Fitting an antibody to a helix of Immunity protein 50

A protein surface that mixes charged and nonpolar side chains poses a double problem: its partner must cover the greasy parts closely without stranding polar groups away from water. Immunity protein 50 from Cytophagaceae presented such a site to an antibody Fv, with a tyrosine, a leucine and a tryptophan along a helix, interspersed with and flanked by acids, lysines and threonines. All structures here were modelled, so every effect on binding is a prediction rather than a measurement.

Target sequence: MNFDDYYWHDSTLKSINIDRSNPGHNDSIVLEIEWYGTGISKLIFQDVYKAKFDLNFGIIAQESILDAYSTKEDEELYLLATKWTGVFPVHELTCYVINTNSTVGQLKICAKGFTIDDKN

Starting antibody: VH: QVQLVESGGGLVKPGGSLRLSCAASGFTITNNFMSWVRQAPGKGLEWVGRILNKAVNYTTDYAAPVKGRFTFSRDDSKNTLYLQMSSLKTEDTALYYCTTTDVENDDIDSVKAYWGQGTLVTVSS VL: DIQMTQSPSSLSASVGDRVTITCRASQSIHFILNWYQQKPGKAPKFLIYAASRLAGGVPSRFRGSGSGTDFTLTISSLQPEDFATYYCQQLYVIPFTFGQGTKVEIK

Numbering is sequential along each chain rather than following an antibody scheme. Antibody residues are marked VH or VL, and unmarked residues belong to the target.

In the starting model, VL surrounded the target's Tyr78, while VH CDR3 reached Leu79, Lys50 and Lys52. Both chains met the stretch from Thr82 to Thr85. Each trial made a pair of edits to the reference, the best design so far, which was initially the starting antibody.

The first trial combined VL R53Q, at a CDR2 arginine paired with Glu75, and VL L91F, at a CDR3 leucine that touched Thr82 and hydrogen-bonded through its backbone to Thr85. Predicted binding was essentially unchanged, and the reference stayed. The salt bridge disappeared, while the phenylalanine kept the old contacts and added Tyr78 and Ala81. Better packing may have offset the lost charge pair, or neither mattered much.

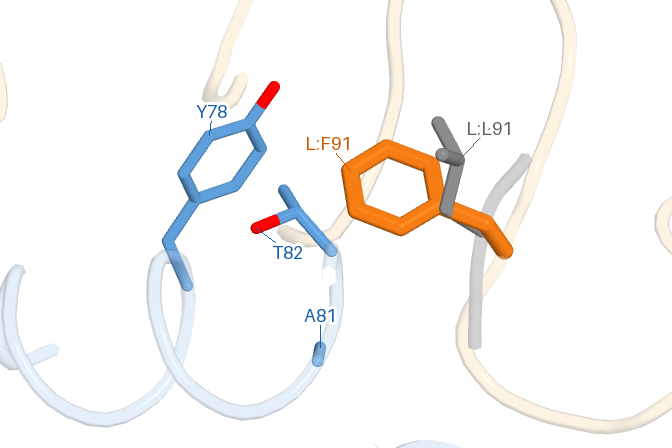
VL L91F beside the target's Tyr78, Ala81 and Thr82, with the old side chain gray, the new one orange and target residues blue. Each close-up shows one of several predicted models, with close polar atoms joined by dashes; a bond that most other predictions lack is treated as absent in the text.

In trial 2, VH I108V shortened a CDR3 residue lying against Glu75, Tyr78 and Leu79, and VL S52K replaced a serine with no steady contact. The design ranked about the same and was set aside. The valine gave up Tyr78, the lysine found no partner, and VH Asp106 lost its salt bridge to Lys52. These contacts were apparently dispensable.

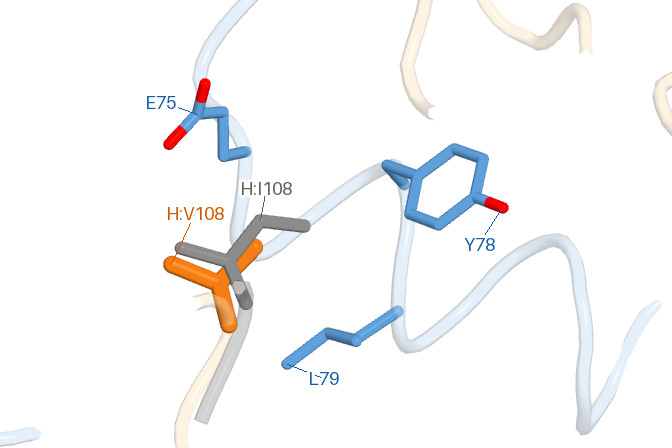
VH I108V with the target's Glu75, Tyr78 and Leu79.

Trial 3 paired VH F33A, removing a CDR1 ring that rested on Lys83 and Trp84, with VH D107S, at an aspartate that grazed Leu79. Predicted affinity decreased. The serine still grazed Leu79, but the alanine scarcely reached Lys83. Lost aromatic packing was the likelier cause, and new contacts with Val87 and Thr82 elsewhere did not compensate.

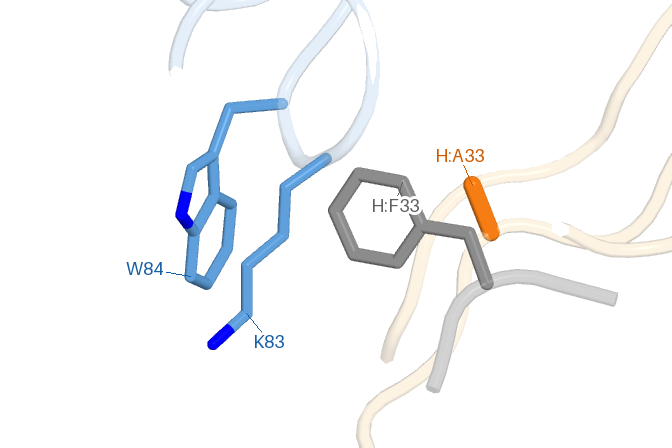
VH F33A with the target's Lys83 and Trp84.

Next came VH D106E and VL Y92M. The aspartate formed salt bridges with Lys50 and Lys52, though close to the like charge of Glu76, and the tyrosine lay against the target's His91. The modelled interaction was about as strong as before, leaving the reference in place. The glutamate held only Lys50, and the methionine still covered His91. Keeping an acid at one site and a sizeable side chain at the other seemed sufficient.

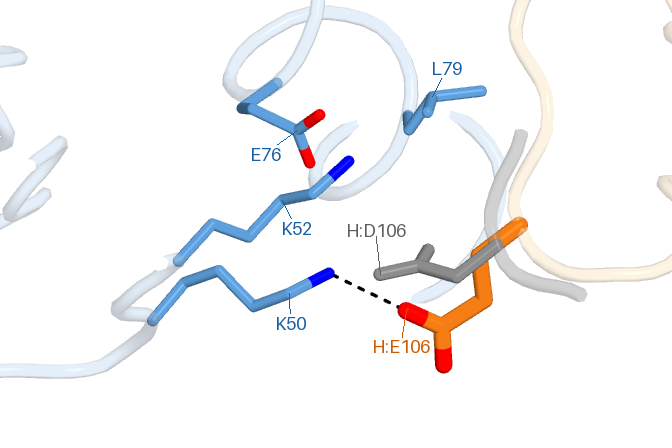
VH D106E with the target's Lys50, Lys52, Glu76 and Leu79.

Trial 5 tested VH R50N, at a CDR2 arginine hydrogen-bonded to the Thr85 backbone, and VL I32T, at a CDR1 isoleucine nestled against Tyr78 and Ala81. The pair ranked far worse. No reliable binding geometry emerged, so new contacts could not be assigned. Asparagine lacks arginine's reach and threonine is smaller and more polar than isoleucine, so either edit could have removed an anchor.

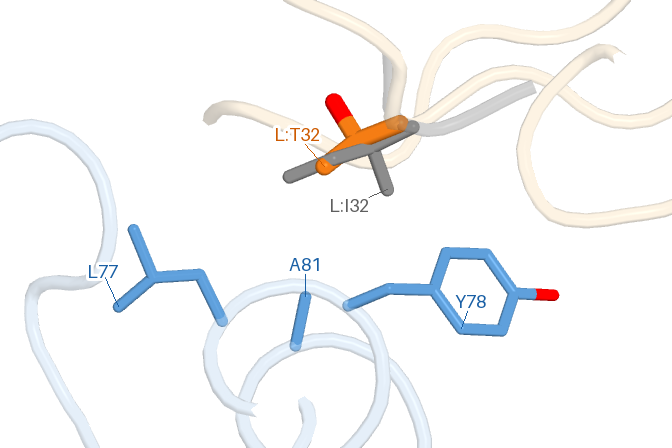
VL I32T with the target's Leu77, Tyr78 and Ala81.

Trial 6 introduced VH T101L, at a CDR3 threonine without a steady partner, and VL L91H, at the leucine touching Thr82 and Thr85. Predicted affinity increased, and this design became the reference. Both new side chains packed against Thr82, although the backbone hydrogen bond to Thr85 was absent. Threonine offers a methyl group and a hydroxyl, so nonpolar leucine and polar histidine plausibly made suitable neighbors. Their separate contributions were unknown.

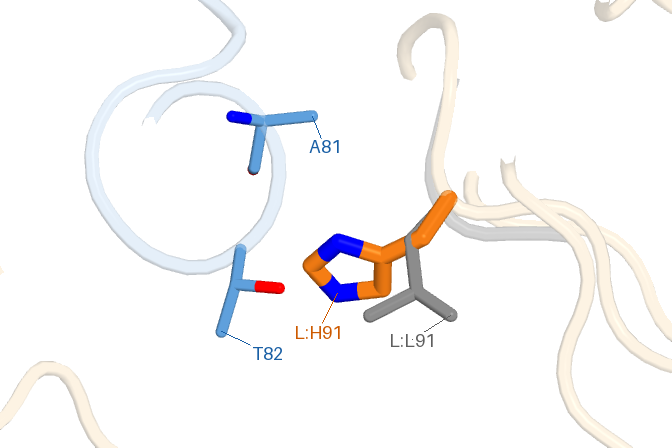
VL L91H with the target's Ala81 and Thr82.

In trial 7, VH D106N neutralized the partner of Lys50 and Lys52, while VL N34G removed a side chain hydrogen-bonded to Tyr78. Together they were expected to hurt binding and were dropped. The new asparagine merely brushed Leu79, and the glycine made no lasting contact. Since glutamate had been tolerated at VH 106, loss of charge was a plausible cause, as was a gap beside Tyr78.

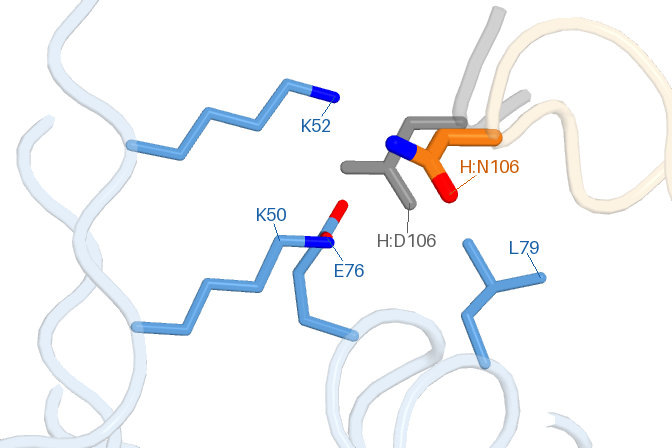
VH D106N with the target's Lys50, Lys52, Glu76 and Leu79.

Trial 8 joined VH F33Y, at the ring on Lys83, with VL I94V, at a CDR3 residue touching Thr85. The modelled interaction got weaker. The tyrosine lay against Thr85 instead of Lys83, and the shorter valine lost touch with the target. The added hydroxyl may have displaced the ring, though the loss of VL packing could also have contributed.

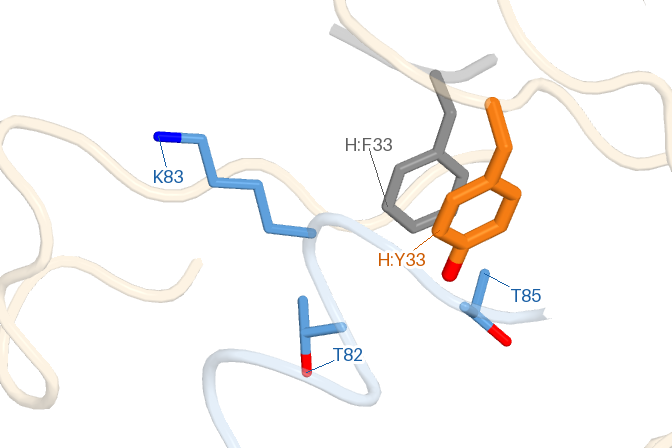
VH F33Y with the target's Thr82, Lys83 and Thr85.

The edits in trial 9 were VH V56Y, at a CDR2 valine just reaching Trp84 and Val87, and VL V93N, at a valine against the target's His91. Predicted binding was greatly reduced. The tyrosine packed against Trp84 and Val87, but the asparagine left His91, and VL Ile94 lost Thr85. Making this part of VL CDR3 polar may have cost more than the ring gained.

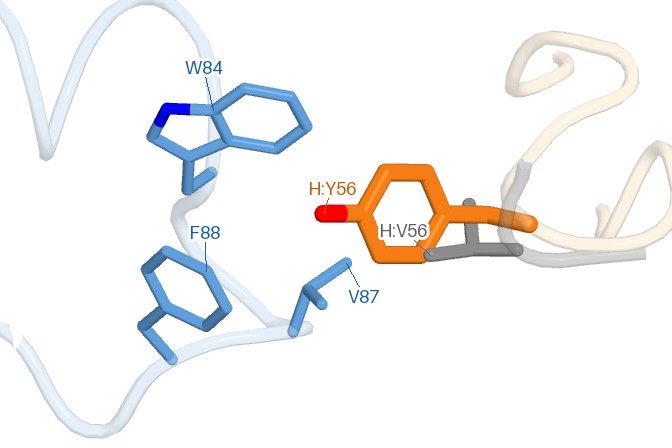
VH V56Y with the target's Trp84, Val87 and Phe88.

Trial 10 combined VL Y49N, at a framework ring against Tyr78, with VL Y92W, at the tyrosine that now both covered the target's His91 and hydrogen-bonded to its backbone. This design ranked worse. The asparagine left Tyr78, and the tryptophan kept the packing without the hydrogen bond. Contacts with Lys52, Lys72 and Glu73 also vanished, suggesting that the antibody had shifted, perhaps for want of support at Tyr78.

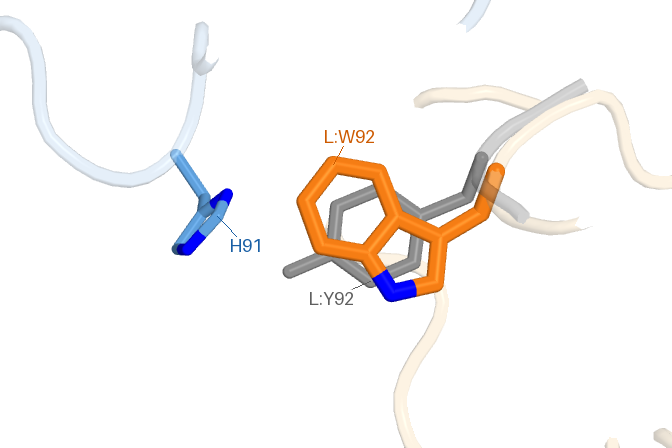
VL Y92W beside the target's His91, with the old binder laid onto the new pose.

Trial 11 enlarged two residues: VH I108F, against Glu75, Tyr78 and Leu79, and VL F31Y, against Glu73, Asp74 and Tyr78. Predicted affinity fell. The phenylalanine kept the same neighbors, and the tyrosine hydrogen-bonded to the backbone at Asp74 and Tyr78, while VL Ser67 lost its bond to Glu73. The contacts did not clearly explain the decline, although burying a hydroxyl can cost more than its new bonds repay.

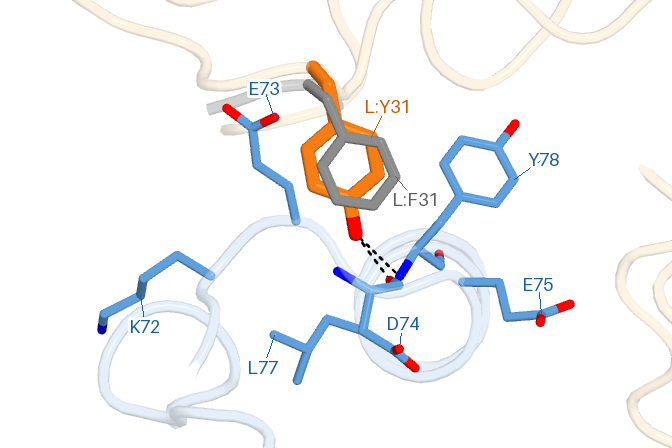
VL F31Y with the target's Glu73, Asp74 and Tyr78 and their neighbors.

In trial 12, VL H30E replaced the histidine against Lys72, and VL I32W replaced the isoleucine against Tyr78 and Ala81. The modelled interaction became much weaker, and the antibody's placement was too uncertain to read contacts. Tryptophan may have been too bulky for a space suited to isoleucine, or the glutamate may have been repelled by Glu73 and Asp74.

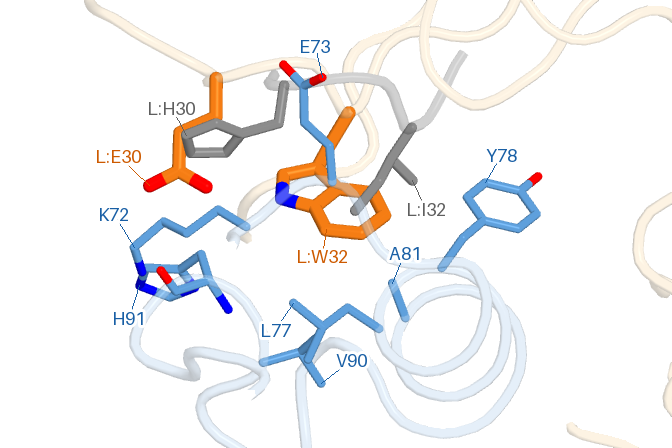
VL I32W and VL H30E with target residues including Lys72, Glu73, Tyr78 and Ala81.

Trial 13 used VL N34L and VL Y92L, replacing the hydrogen-bonding partners of Tyr78 and the target's His91 backbone. Predicted binding held roughly level, so the reference stood. VL Leu34 only skimmed Tyr78, while VL Leu92 packed against Val90 and His91 and bonded through its backbone to Thr85. Neither original hydrogen bond appeared essential, at least when other contacts could replace it.

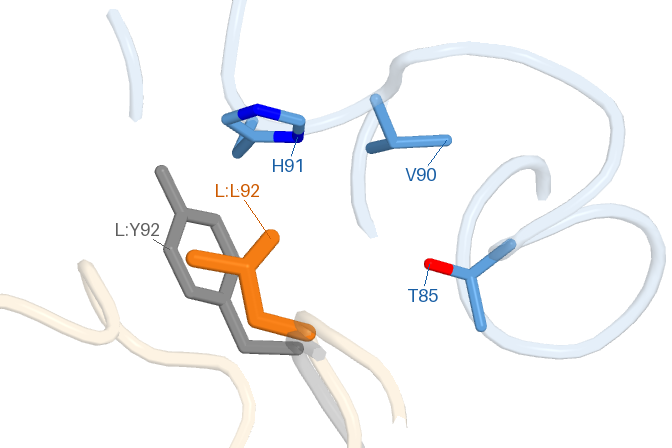
VL Y92L with the target's Thr85, Val90 and His91.

Trial 14 brought together VH F33W, at the ring on Lys83, and VL I94L, at the isoleucine on Thr85. Predicted binding improved, and both edits entered the reference. The tryptophan spread across Thr82, Lys83, Trp84 and Thr85, whereas the leucine lightly touched Thr85 and Gly86. VL His91 also gained Tyr78 and Ala81. The broad indole probably covered the helix end better than alanine, phenylalanine or tyrosine had, although it was never tested alone.

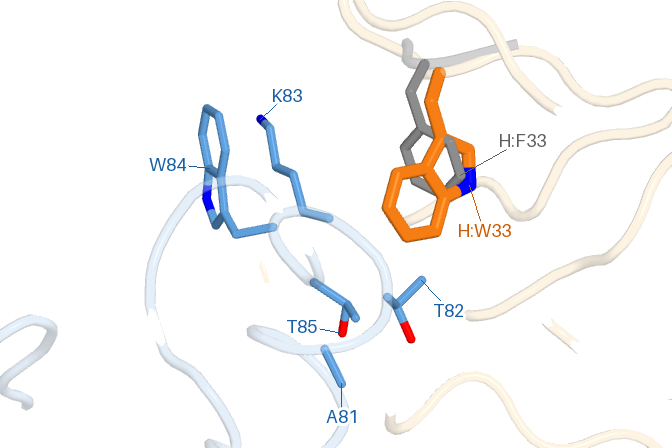
VH F33W with the target's Ala81, Thr82, Lys83, Trp84 and Thr85.

Trial 15 paired VL H30F, at the histidine on Lys72, with VL F31Y, at the ring now touching Glu73, Asp74, Glu75 and Tyr78. Predicted affinity decreased sharply. The new phenylalanine retained Lys72, and the tyrosine again made backbone hydrogen bonds, while VH Trp33 lost Thr85. These contacts hardly accounted for so large a drop, but the recurrence cast suspicion on a hydroxyl at VL 31.

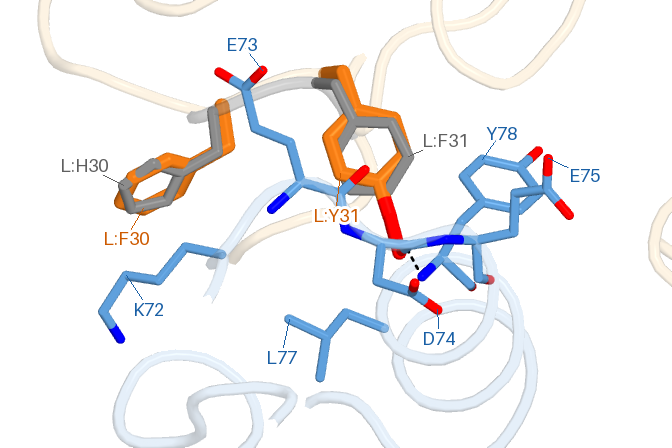
VL F31Y and VL H30F with the target's stretch from Lys72 to Glu75, Leu77 and Tyr78.

In trial 16, VH L52H replaced a CDR2 leucine that just reached Val87, and VH D102F replaced a CDR3 aspartate with no stable contact. The design ranked better and became the reference. The histidine packed against Trp84 and Val87 and hydrogen-bonded to the Lys83 backbone, while VH Trp33 traded packing on Thr82 and Thr85 for a bond to the Thr82 backbone. Helix ends expose carbonyls that suit such ring NH donors, a likely source of the gain. The phenylalanine had no steady target contact, but an indirect effect remained possible.

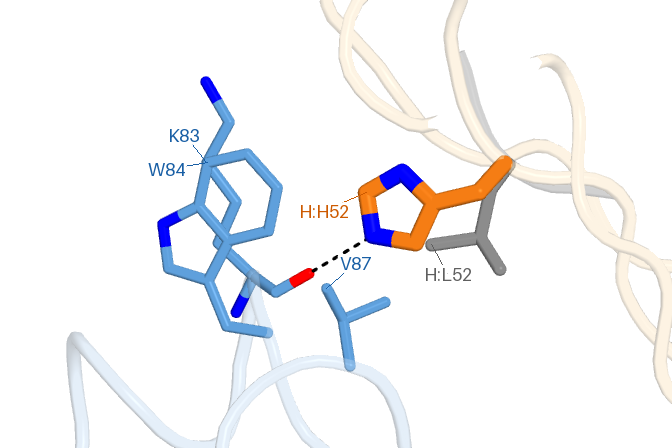
VH L52H with the target's Lys83, Trp84 and Val87.

This last reference was the best overall, with a confidently modelled interface and predicted binding far better than at the start. It carried VH F33W, L52H, T101L and D102F, and VL L91H and I94L.

Final antibody: VH: QVQLVESGGGLVKPGGSLRLSCAASGFTITNNWMSWVRQAPGKGLEWVGRIHNKAVNYTTDYAAPVKGRFTFSRDDSKNTLYLQMSSLKTEDTALYYCTTLFVENDDIDSVKAYWGQGTLVTVSS VL: DIQMTQSPSSLSASVGDRVTITCRASQSIHFILNWYQQKPGKAPKFLIYAASRLAGGVPSRFRGSGSGTDFTLTISSLQPEDFATYYCQQHYVLPFTFGQGTKVEIK

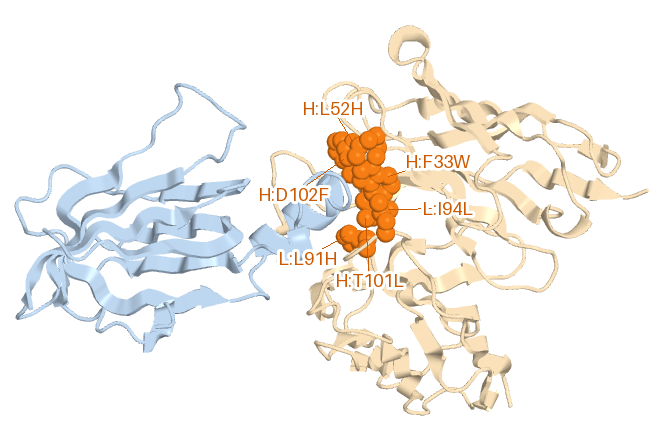
The whole final complex, with the target pale blue, the binder pale orange and side chains that differ from the start as orange spheres.

The predictions favored a binder that kept Tyr78 enclosed and fitted closely around the helix end, from Thr82 to Val87. Around Tyr78, they favored phenylalanine at VL 31, a medium nonpolar side chain at VL 32 and an aromatic ring at VL 49. At the helix end, they favored leucine at VH 101 and histidine at VL 91 against Thr82, with tryptophan at VH 33, histidine at VH 52 and arginine at VH 50 donating hydrogen bonds to the backbone. An acid at VH 106 suited Lys50, and valine at VL 93 suited the target's His91.

The models argued against disturbing VL 30 to 32, even for extra hydrogen bonds, and against shrinking VH 33, VH 50 or VL 49, neutralizing VH 106, placing glycine at VL 34 or making VL 93 polar. Because every edit had a companion, these preferences remained inferences, with the firmest support for hydrogen-bonding rings at the helix end and an intact VL CDR1 beside Tyr78.